# Editing a nanobody against ThiS

The target was thiamine biosynthesis protein ThiS from Chloroflexota: MIKIVINGLEQEMPEATTVKSYLDEMGFVGNYVAVAINGNIIDRKSFPEICFSNNDIVEIVRPVGGG

The starting nanobody, numbered sequentially rather than by an antibody scheme, was: QVQLVESGGGLVQAGGSLRLSCAASGRYFSLFNFGWFRQAQGKEREFVATISAGSGTTYYTNSVKGRFTISRDDATNTVYLQMNSLKPEDTAIYYCAAAPAVIGFREDDEEDYNYWGQGTQVTVSS

Here is the predicted structure of the unmutated complex.
Amino acid sequence: MIKIVINGLEQEMPEATTVKSYLDEMGFVGNYVAVAINGNIIDRKSFPEICFSNNDIVEIVRPVGGG
Amino acid sequence: QVQLVESGGGLVQAGGSLRLSCAASGRYFSLFNFGWFRQAQGKEREFVATISAGSGTTYYTNSVKGRFTISRDDATNTVYLQMNSLKPEDTAIYYCAAAPAVIGFREDDEEDYNYWGQGTQVTVSS
């Protein structure tokens, strides 16, 4: 288990959880979001390959503001 | 995957009370915002109430403010809607919905909610 912070909320998750697997489990399928880890924006194509690490600070943002 | 199951609906006299429950399964309950929506026969589904992840901040549609209270119990993975002073116009199928915590979340927009329960019927007789 690792501990991370997602949008200011502490959370434990399995090691080797990828950005894509987390987004899929939370139900972001078909919904556009931007993801930053420790201040670095993650390219969408890298979501299946990048794993969260212990103590990561994660921001998940819905960038469409004109709704 | 998150599964949501509502219960507690039924028939009640105007002025009465009901408490709806929504049992949530899956990982990360504490990272979800939860909401209640309702759909009366022949009408579009409408927002009722939401409770945020983290702080538990609540927001209500105007017609239910002061009568309905949304709450969550992260220890039992359950969301509640306490409905008091019920009126015939509250008659509807009530749906529990879940939305992952995200910056830019729109509490009253059903398109922002990713998971939905099957609904529970609430009927308020005069």

All structures and changes in binding were predicted by computation, and none was measured in the lab.

## Y115F

If Y115F were made in CDR3, binding would probably improve. The binder's Tyr115 had rested against target Met26 and Gly27 and hydrogen-bonded to the backbone of Glu25 and Gly27. Phenylalanine gave up those bonds but kept the packing, which suggested that the ring mattered more than its hydroxyl. This variant became the template, the design on which further edits were made.

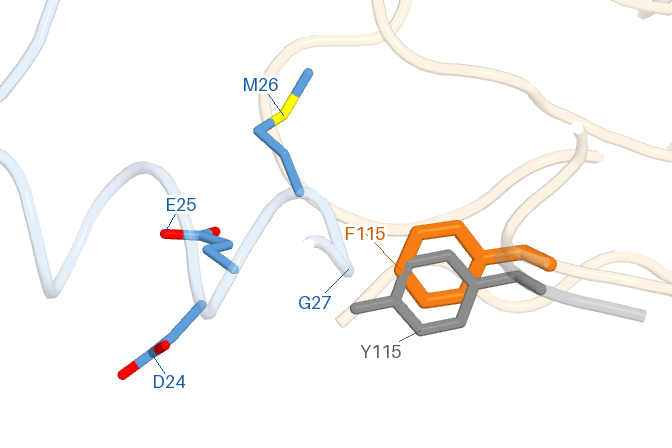
Y115F beside target Glu25, Met26 and Gly27, with the old side chain in gray, the new one in orange and target residues in blue. Here and below, any dashes link polar atoms that lie close in one sampled model; the description keeps to bonds found in a majority of the models.

## R27K, G104A and F115K

Our calculations indicated that R27K, G104A and F115K together strongly disfavored complex formation. In the template, CDR1 Arg27 lay against target Pro14 and formed a salt bridge with Glu25, while CDR3 Gly104 grazed target Arg62. The variant could not be placed reliably on the target. Replacing the binder's Phe115 ring with a charge was one plausible cause, but the edits were not separated, and all were dropped.

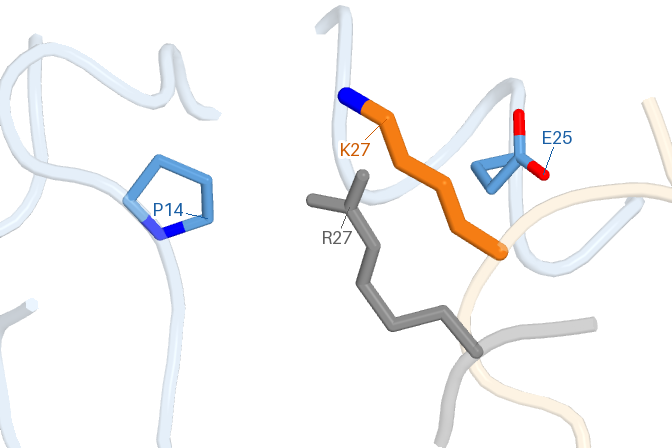
R27K near target Pro14 and Glu25.

## Y28W

As a variant of the template, Y28W in CDR1 was predicted to be a weaker binder. Tyrosine had touched target Gln11, Met13, Tyr22, Glu25 and Met26, and tryptophan retained all but Met13. Nearby, binder Arg27 left target Pro14, and binder Ser30 lost its hydrogen bond to target Gln11. The larger ring may have fitted poorly with the loop as it then stood. The template was unchanged.

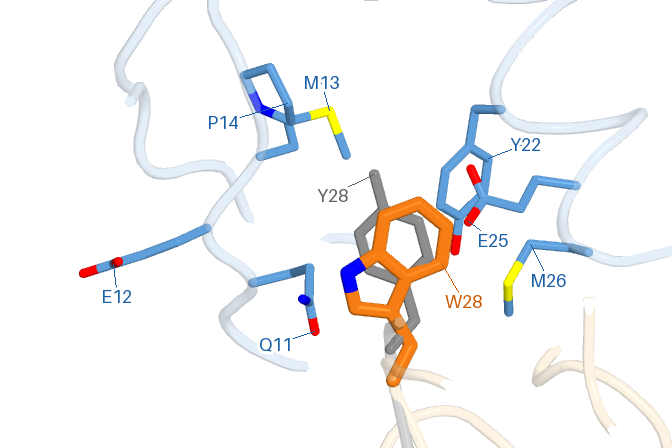
Y28W among target Gln11, Met13, Tyr22, Glu25 and Met26.

## Y28W, L31H and G104E

With Y28W, L31H and G104E combined, the modelled interface was likely better than the template's. Trp28 now reached target Met13 and Pro14 as well as Tyr22, Glu25 and Met26. Also in CDR1, Leu31 had leaned on target Leu9, Gln11 and Tyr22. Histidine instead touched target Gln11 and Met26 and hydrogen-bonded to Gln11 and the Glu12 backbone. Binder Glu104 made no lasting contact, and Arg27 lost its salt bridge.

Since tryptophan alone had hurt, the gain seemed to need a companion edit, perhaps histidine with its ability to both pack and hydrogen-bond. All three edits entered the template.

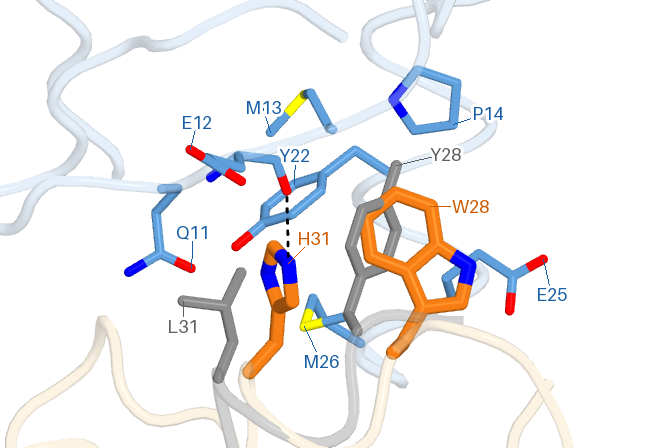
Y28W and L31H near target Gln11, Met13, Tyr22 and Met26, with the old binder laid onto the new pose.

## R27I, E111Y and F115H

With R27I, E111Y and F115H in place, the nanobody was expected to bind far more loosely. Arg27 had touched target Pro14, Phe115 had covered target Glu25 through Gly27, and Glu111 in CDR3 had no stable partner on the target. No dependable pose emerged, so contacts could not explain the loss. The edits were discarded.

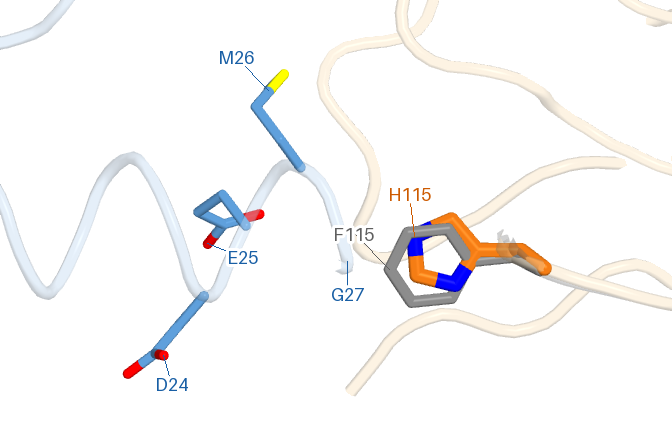
F115H beside target Asp24, Glu25, Met26 and Gly27.

## H31R

If H31R were made, predicted binding would be severely compromised. Arginine only brushed target Gln11 and Glu12, losing histidine's hydrogen bonds and its contact with Met26. Binder Arg27 regained its salt bridge to target Glu25, but this did not compensate. A compact polar ring apparently suited the site better than a long, charged chain, and His31 stayed.

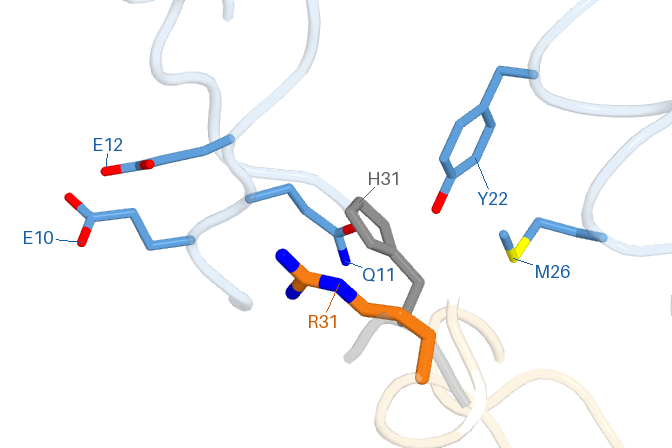
H31R near target Gln11, Glu12, Tyr22 and Met26.

## W28I

Our calculations indicated that W28I heavily disfavored the complex. Tryptophan had spanned the target from Met13 and Pro14 to the helix bearing Tyr22, Glu25 and Met26, whereas isoleucine reached only Met26. The pose shifted, and binder His31 lost its bond to the target's Glu12 backbone. Hydrophobicity without a broad ring seemed insufficient, and the template kept Trp28.

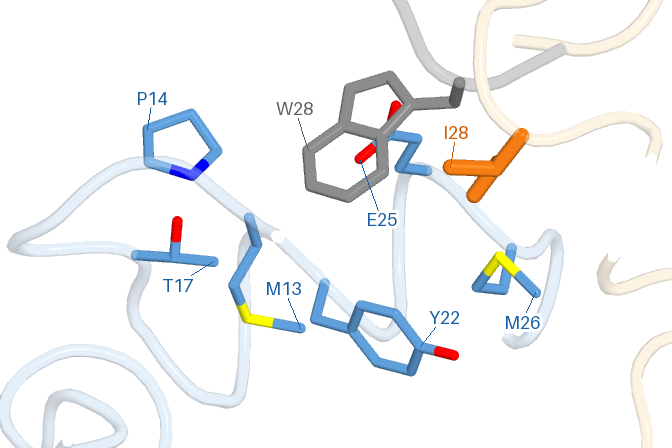
W28I among target Met13, Pro14, Tyr22, Glu25 and Met26.

## V102L

The CDR3 variant V102L was predicted to be a stronger binder than the template. Valine had sat against target Ile6 and Gln11, with a backbone hydrogen bond to Asn7. Leucine lay against target Phe28 and Arg62 instead, where its extra length may have allowed better nonpolar packing. In CDR1, Ser30 gained hydrogen bonds to target Gln11, and His31 bonded to target Tyr22. The edit was carried forward.

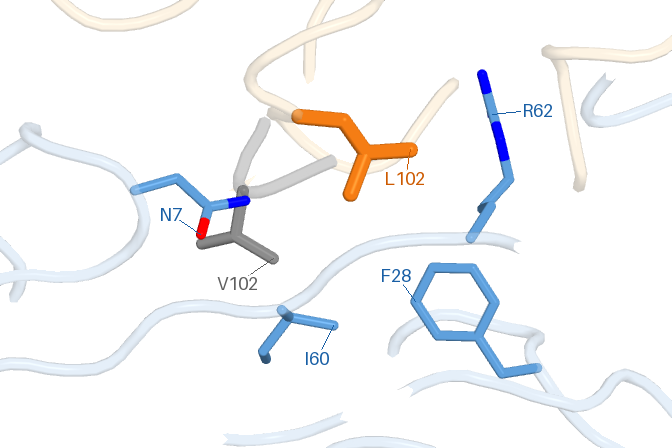
V102L near target Asn7, Phe28, Ile60 and Arg62, with the old binder laid onto the new pose.

## I103V

The modelled interface for I103V was likely about as good as the template's. Both side chains at this CDR3 position touched target Asn7, so isoleucine's additional carbon appeared to contribute little. The template retained isoleucine in this round.

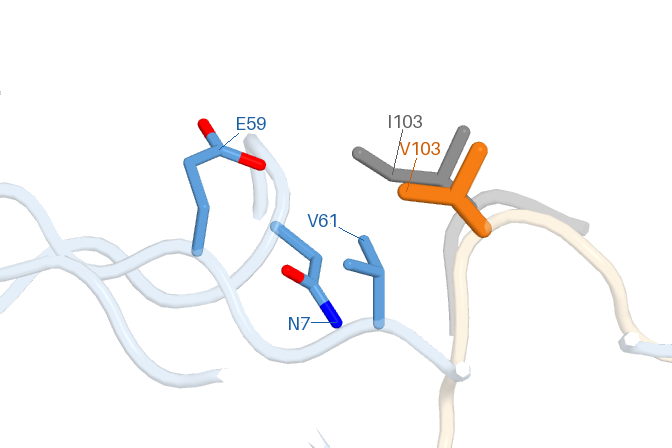
I103V beside target Asn7, Glu59 and Val61.

## F32L, G54R and D112N

Once F32L, G54R and D112N were introduced, computed binding was much looser. In CDR1, Leu32 still met target Met26, as phenylalanine had. In CDR2, Arg54 settled against target Leu9, which glycine had only skimmed, and bonded to the Asn7 backbone. In CDR3, neutral Asn112 lost aspartate's salt bridge to target Arg62. Losing that charge pair or the Phe32 ring could have accounted for the result. None of the edits was kept.

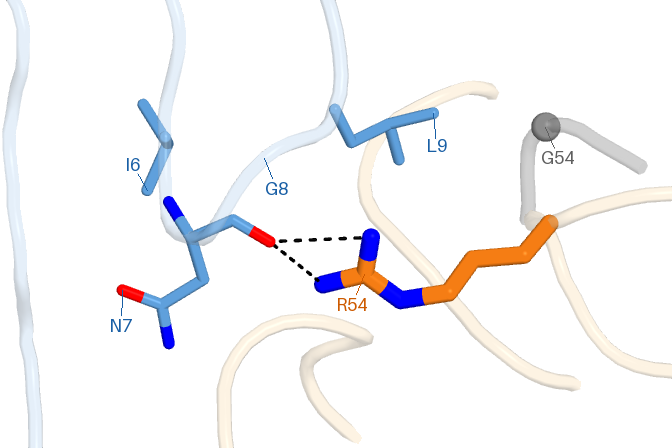
G54R near target Ile6, Asn7, Gly8 and Leu9.

## F32V

If F32V were made, binding would be expected to suffer greatly. Phenylalanine had pressed against target Met26, which the shorter valine scarcely reached. Binder Trp28 also lost target Pro14, and framework Gln1 lost its hydrogen bonds to target Asp24 and Glu25. Aromatic rings pair well with methionine, and this one may also have helped position CDR1. Phe32 remained.

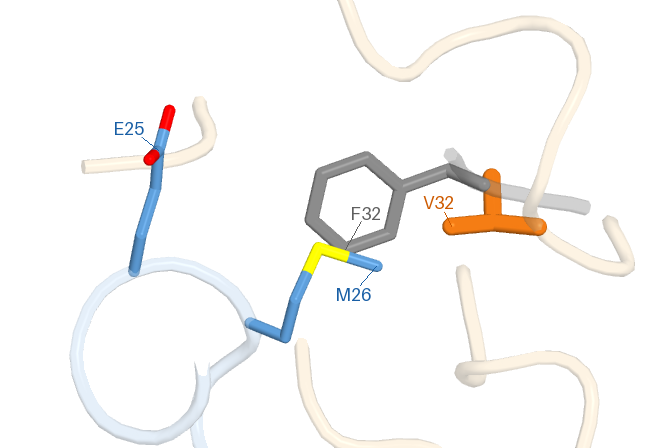
F32V beside target Glu25 and Met26.

## S30T, I103V and E107P

Our calculations indicated that S30T, I103V and E107P together favored complex formation. Thr30 preserved serine's hydrogen bonds to target Gln11, Val103 touched target Asn7 more lightly than isoleucine had, and CDR3 position 107 had no persistent contact before or after. These contacts did not explain the gain. I103V alone had been neutral, so threonine or proline may have helped by restricting loop motion. All three joined the template.

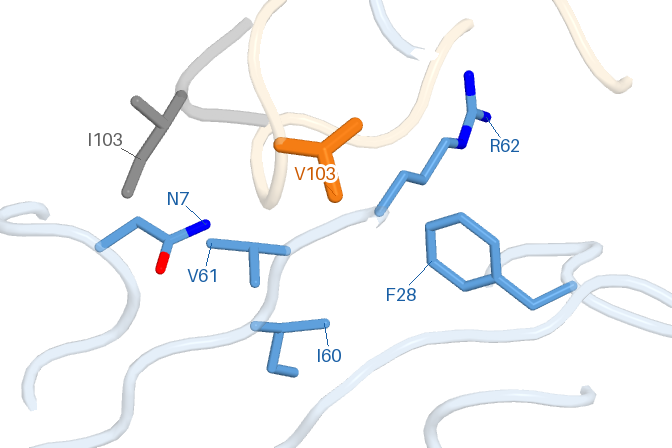
I103V near target Asn7, Phe28, Ile60 and Arg62, with the old binder laid onto the new pose.

## A53G, P100V and F115K

The variant carrying A53G, P100V and F115K was predicted to be a far weaker binder. In CDR2, Gly53 lost alanine's faint contact with target Leu9, while in CDR3, Val100 kept proline's contacts with target Met26 and Phe28. Lys115 merely grazed target Glu25 through Gly27, where phenylalanine had fitted against Met26 and Gly27. The missing ring was again a suspect, though not tested alone, and the template stood.

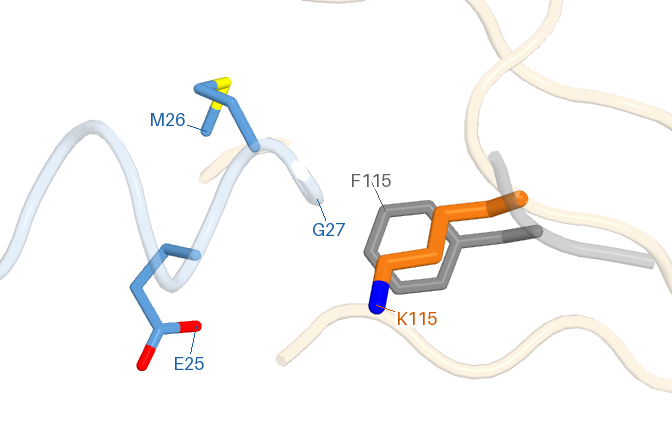
F115K beside target Glu25, Met26 and Gly27.

## R27D, F32L and L102N

For R27D, F32L and L102N, the computed interface was likely much worse than the template's. Asp27 lost arginine's contact with target Pro14, while Leu32 still touched target Met26. Asn102 met target Asn7 instead of leucine's hydrophobic partners, Phe28 and Ile60. Binder Thr30 also lost its bonds to target Gln11. With both loops disturbed, no single edit could be blamed, and the set was dropped.

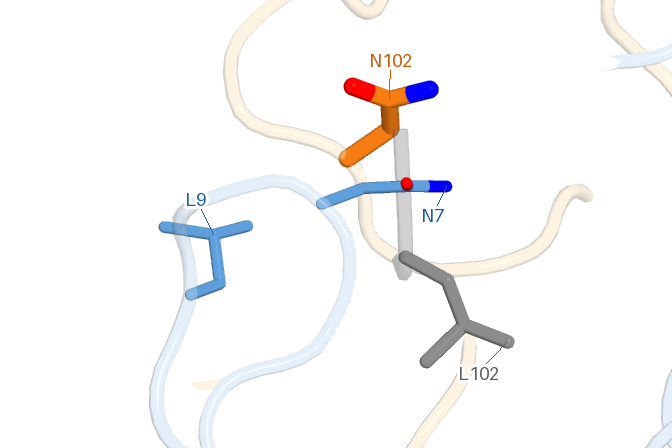
L102N near target Asn7 and Leu9, with the old binder laid onto the new pose.

## L102R

With L102R installed, the nanobody was predicted to hold the target much more loosely. Arginine gave up leucine's contacts with target Phe28 and Ile60 and lay against the target's Arg62. The loss probably reflected both the missing hydrophobic packing and repulsion between positive charges. Leu102 was retained.

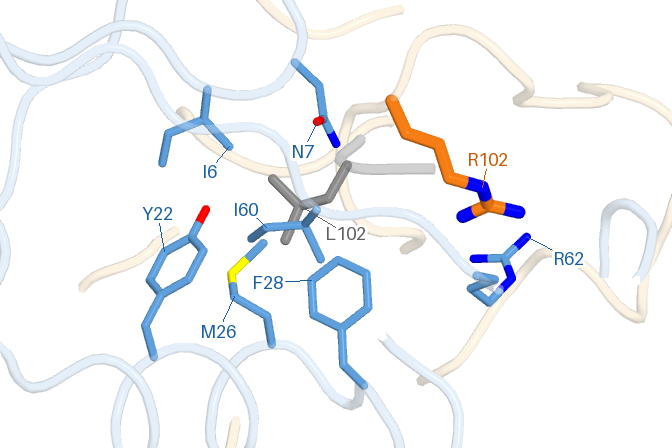
L102R among target Phe28, Ile60 and Arg62.

## R106T

If R106T were made in CDR3, modelled binding would probably be compromised. Arginine had only a glancing contact with target Gly67, and threonine had none that persisted. Binder Asn114 also lost its hydrogen bond to the target's Gly27 backbone. So little direct contact changed that the effect may have been indirect, through loop shape. The edit was not adopted.

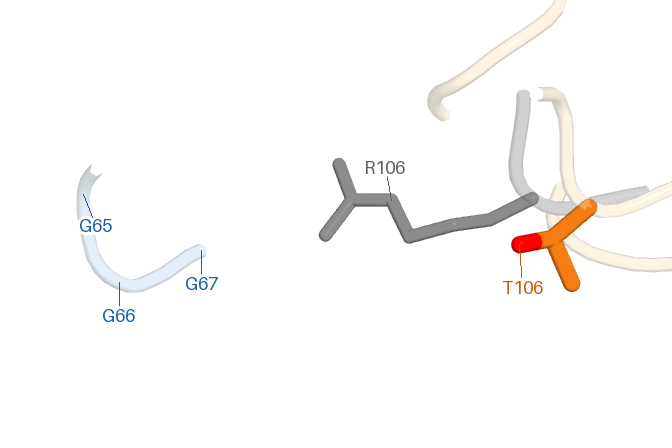
R106T near target Gly65, Gly66 and Gly67.

## N114W

Our calculations indicated that N114W in CDR3 strongly disfavored association. Asparagine had hydrogen-bonded to the backbone of target Met26 and Gly27. Tryptophan spread over target Gly27, Phe28 and Asn31 without those bonds, and binder Leu102 lost contact with target Ile60. Added bulk seemed a poor substitute for a well-placed amide, and Asn114 stayed.

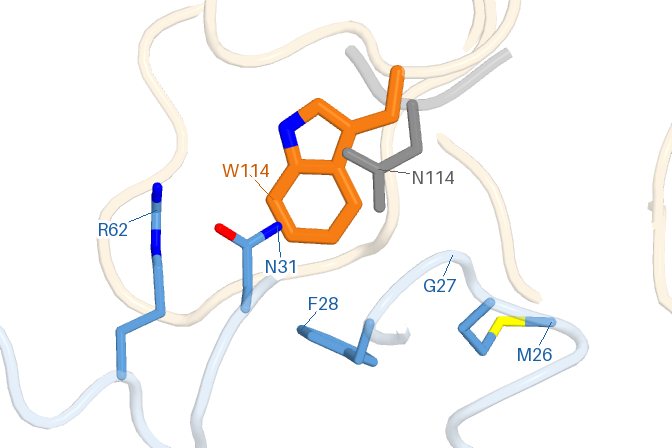
N114W beside target Met26, Gly27, Phe28 and Asn31.

## L102V

As a variant of the template, the reversion L102V was computed to be a weaker binder. Valine traded target Phe28 and Ile60 for Ile6, Tyre22 and a backbone hydrogen bond to Asn7. Binder Val103 picked up target Phe28, but not to sufficient effect. The result supported the inference that leucine's reach mattered, and the template kept it.

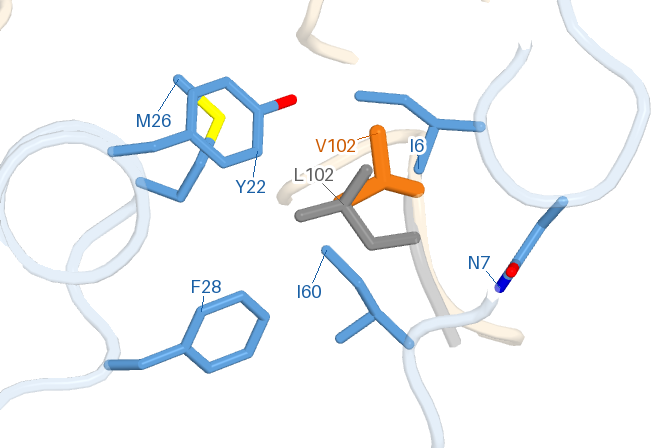
L102V among target Ile6, Asn7, Tyr22, Phe28 and Ile60.

## W28T

The predicted interface for W28T was likely far poorer than the template's. Of the target patch that tryptophan had covered, threonine touched only Glu25. Binder Gln1 lost its hydrogen bonds to the target helix, and binder Thr30 lost its backbone bond to target Gln11. Like isoleucine, this small branched residue appeared unable to fill the space, and it was rejected.

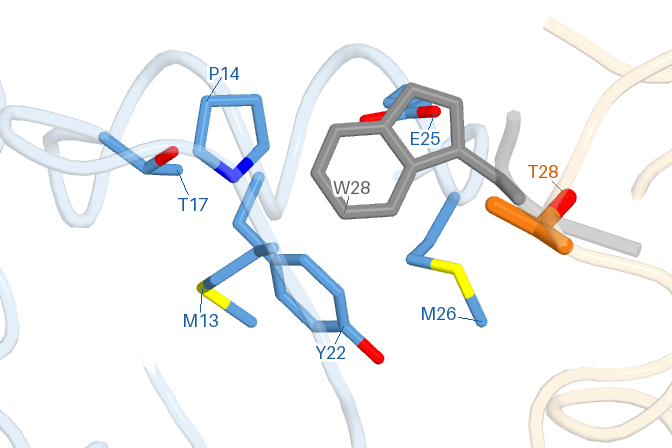
W28T among target Met13, Pro14, Tyr22, Glu25 and Met26.

## Y28W, S30T, L31H, V102L, I103V, G104E, E107P and Y115F together

The best design overall carried these eight edits. It had a confidently modelled interface and was predicted to bind far better than the starting nanobody.

Its sequence was: QVQLVESGGGLVQAGGSLRLSCAASGRWFTHFNFGWFRQAQGKEREFVATISAGSGTTYYTNSVKGRFTISRDDATNTVYLQMNSLKPEDTAIYYCAAAPALVEFRPDDEEDYNFWGQGTQVTVSS

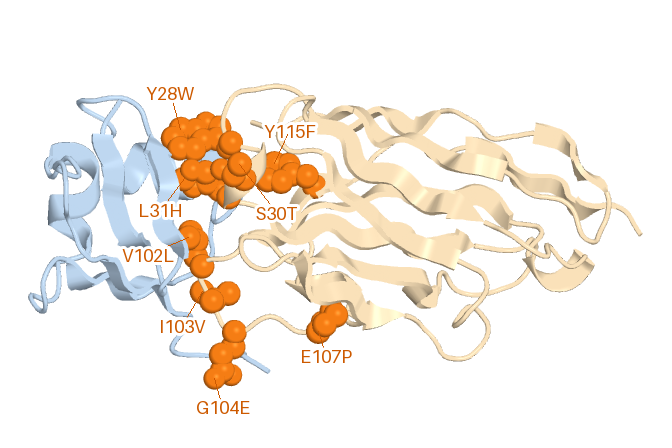
The whole final complex, with the target in pale blue, the binder in pale orange and side chains that differ from the start as orange spheres.

The predictions favored a binder that surrounded target Met26 with rings and added hydrogen bonds alongside. In CDR1, that meant a large aromatic residue at 28, histidine at 31 and phenylalanine at 32, with serine or threonine at 30 bonding to target Gln11. Tryptophan at 28 was favored only in the company of L31H and G104E. In CDR3, the predictions favored leucine at 102 against target Phe28 and Ile60, asparagine at 114 for the target backbone, and phenylalanine at 115 over target Met26 and Gly27. Binder Arg106 was preferred to threonine despite little contact, and position 103 accepted isoleucine or valine. The salt bridge from binder Asp112 to target Arg62 looked worth preserving, although it was never tested alone.

The predictions disfavored small branched residues at binder positions 28 and 32, arginine at 31 or 102, and tryptophan at 114. Lysine and histidine at 115 appeared only in combinations that fared badly, so the case against them was less direct.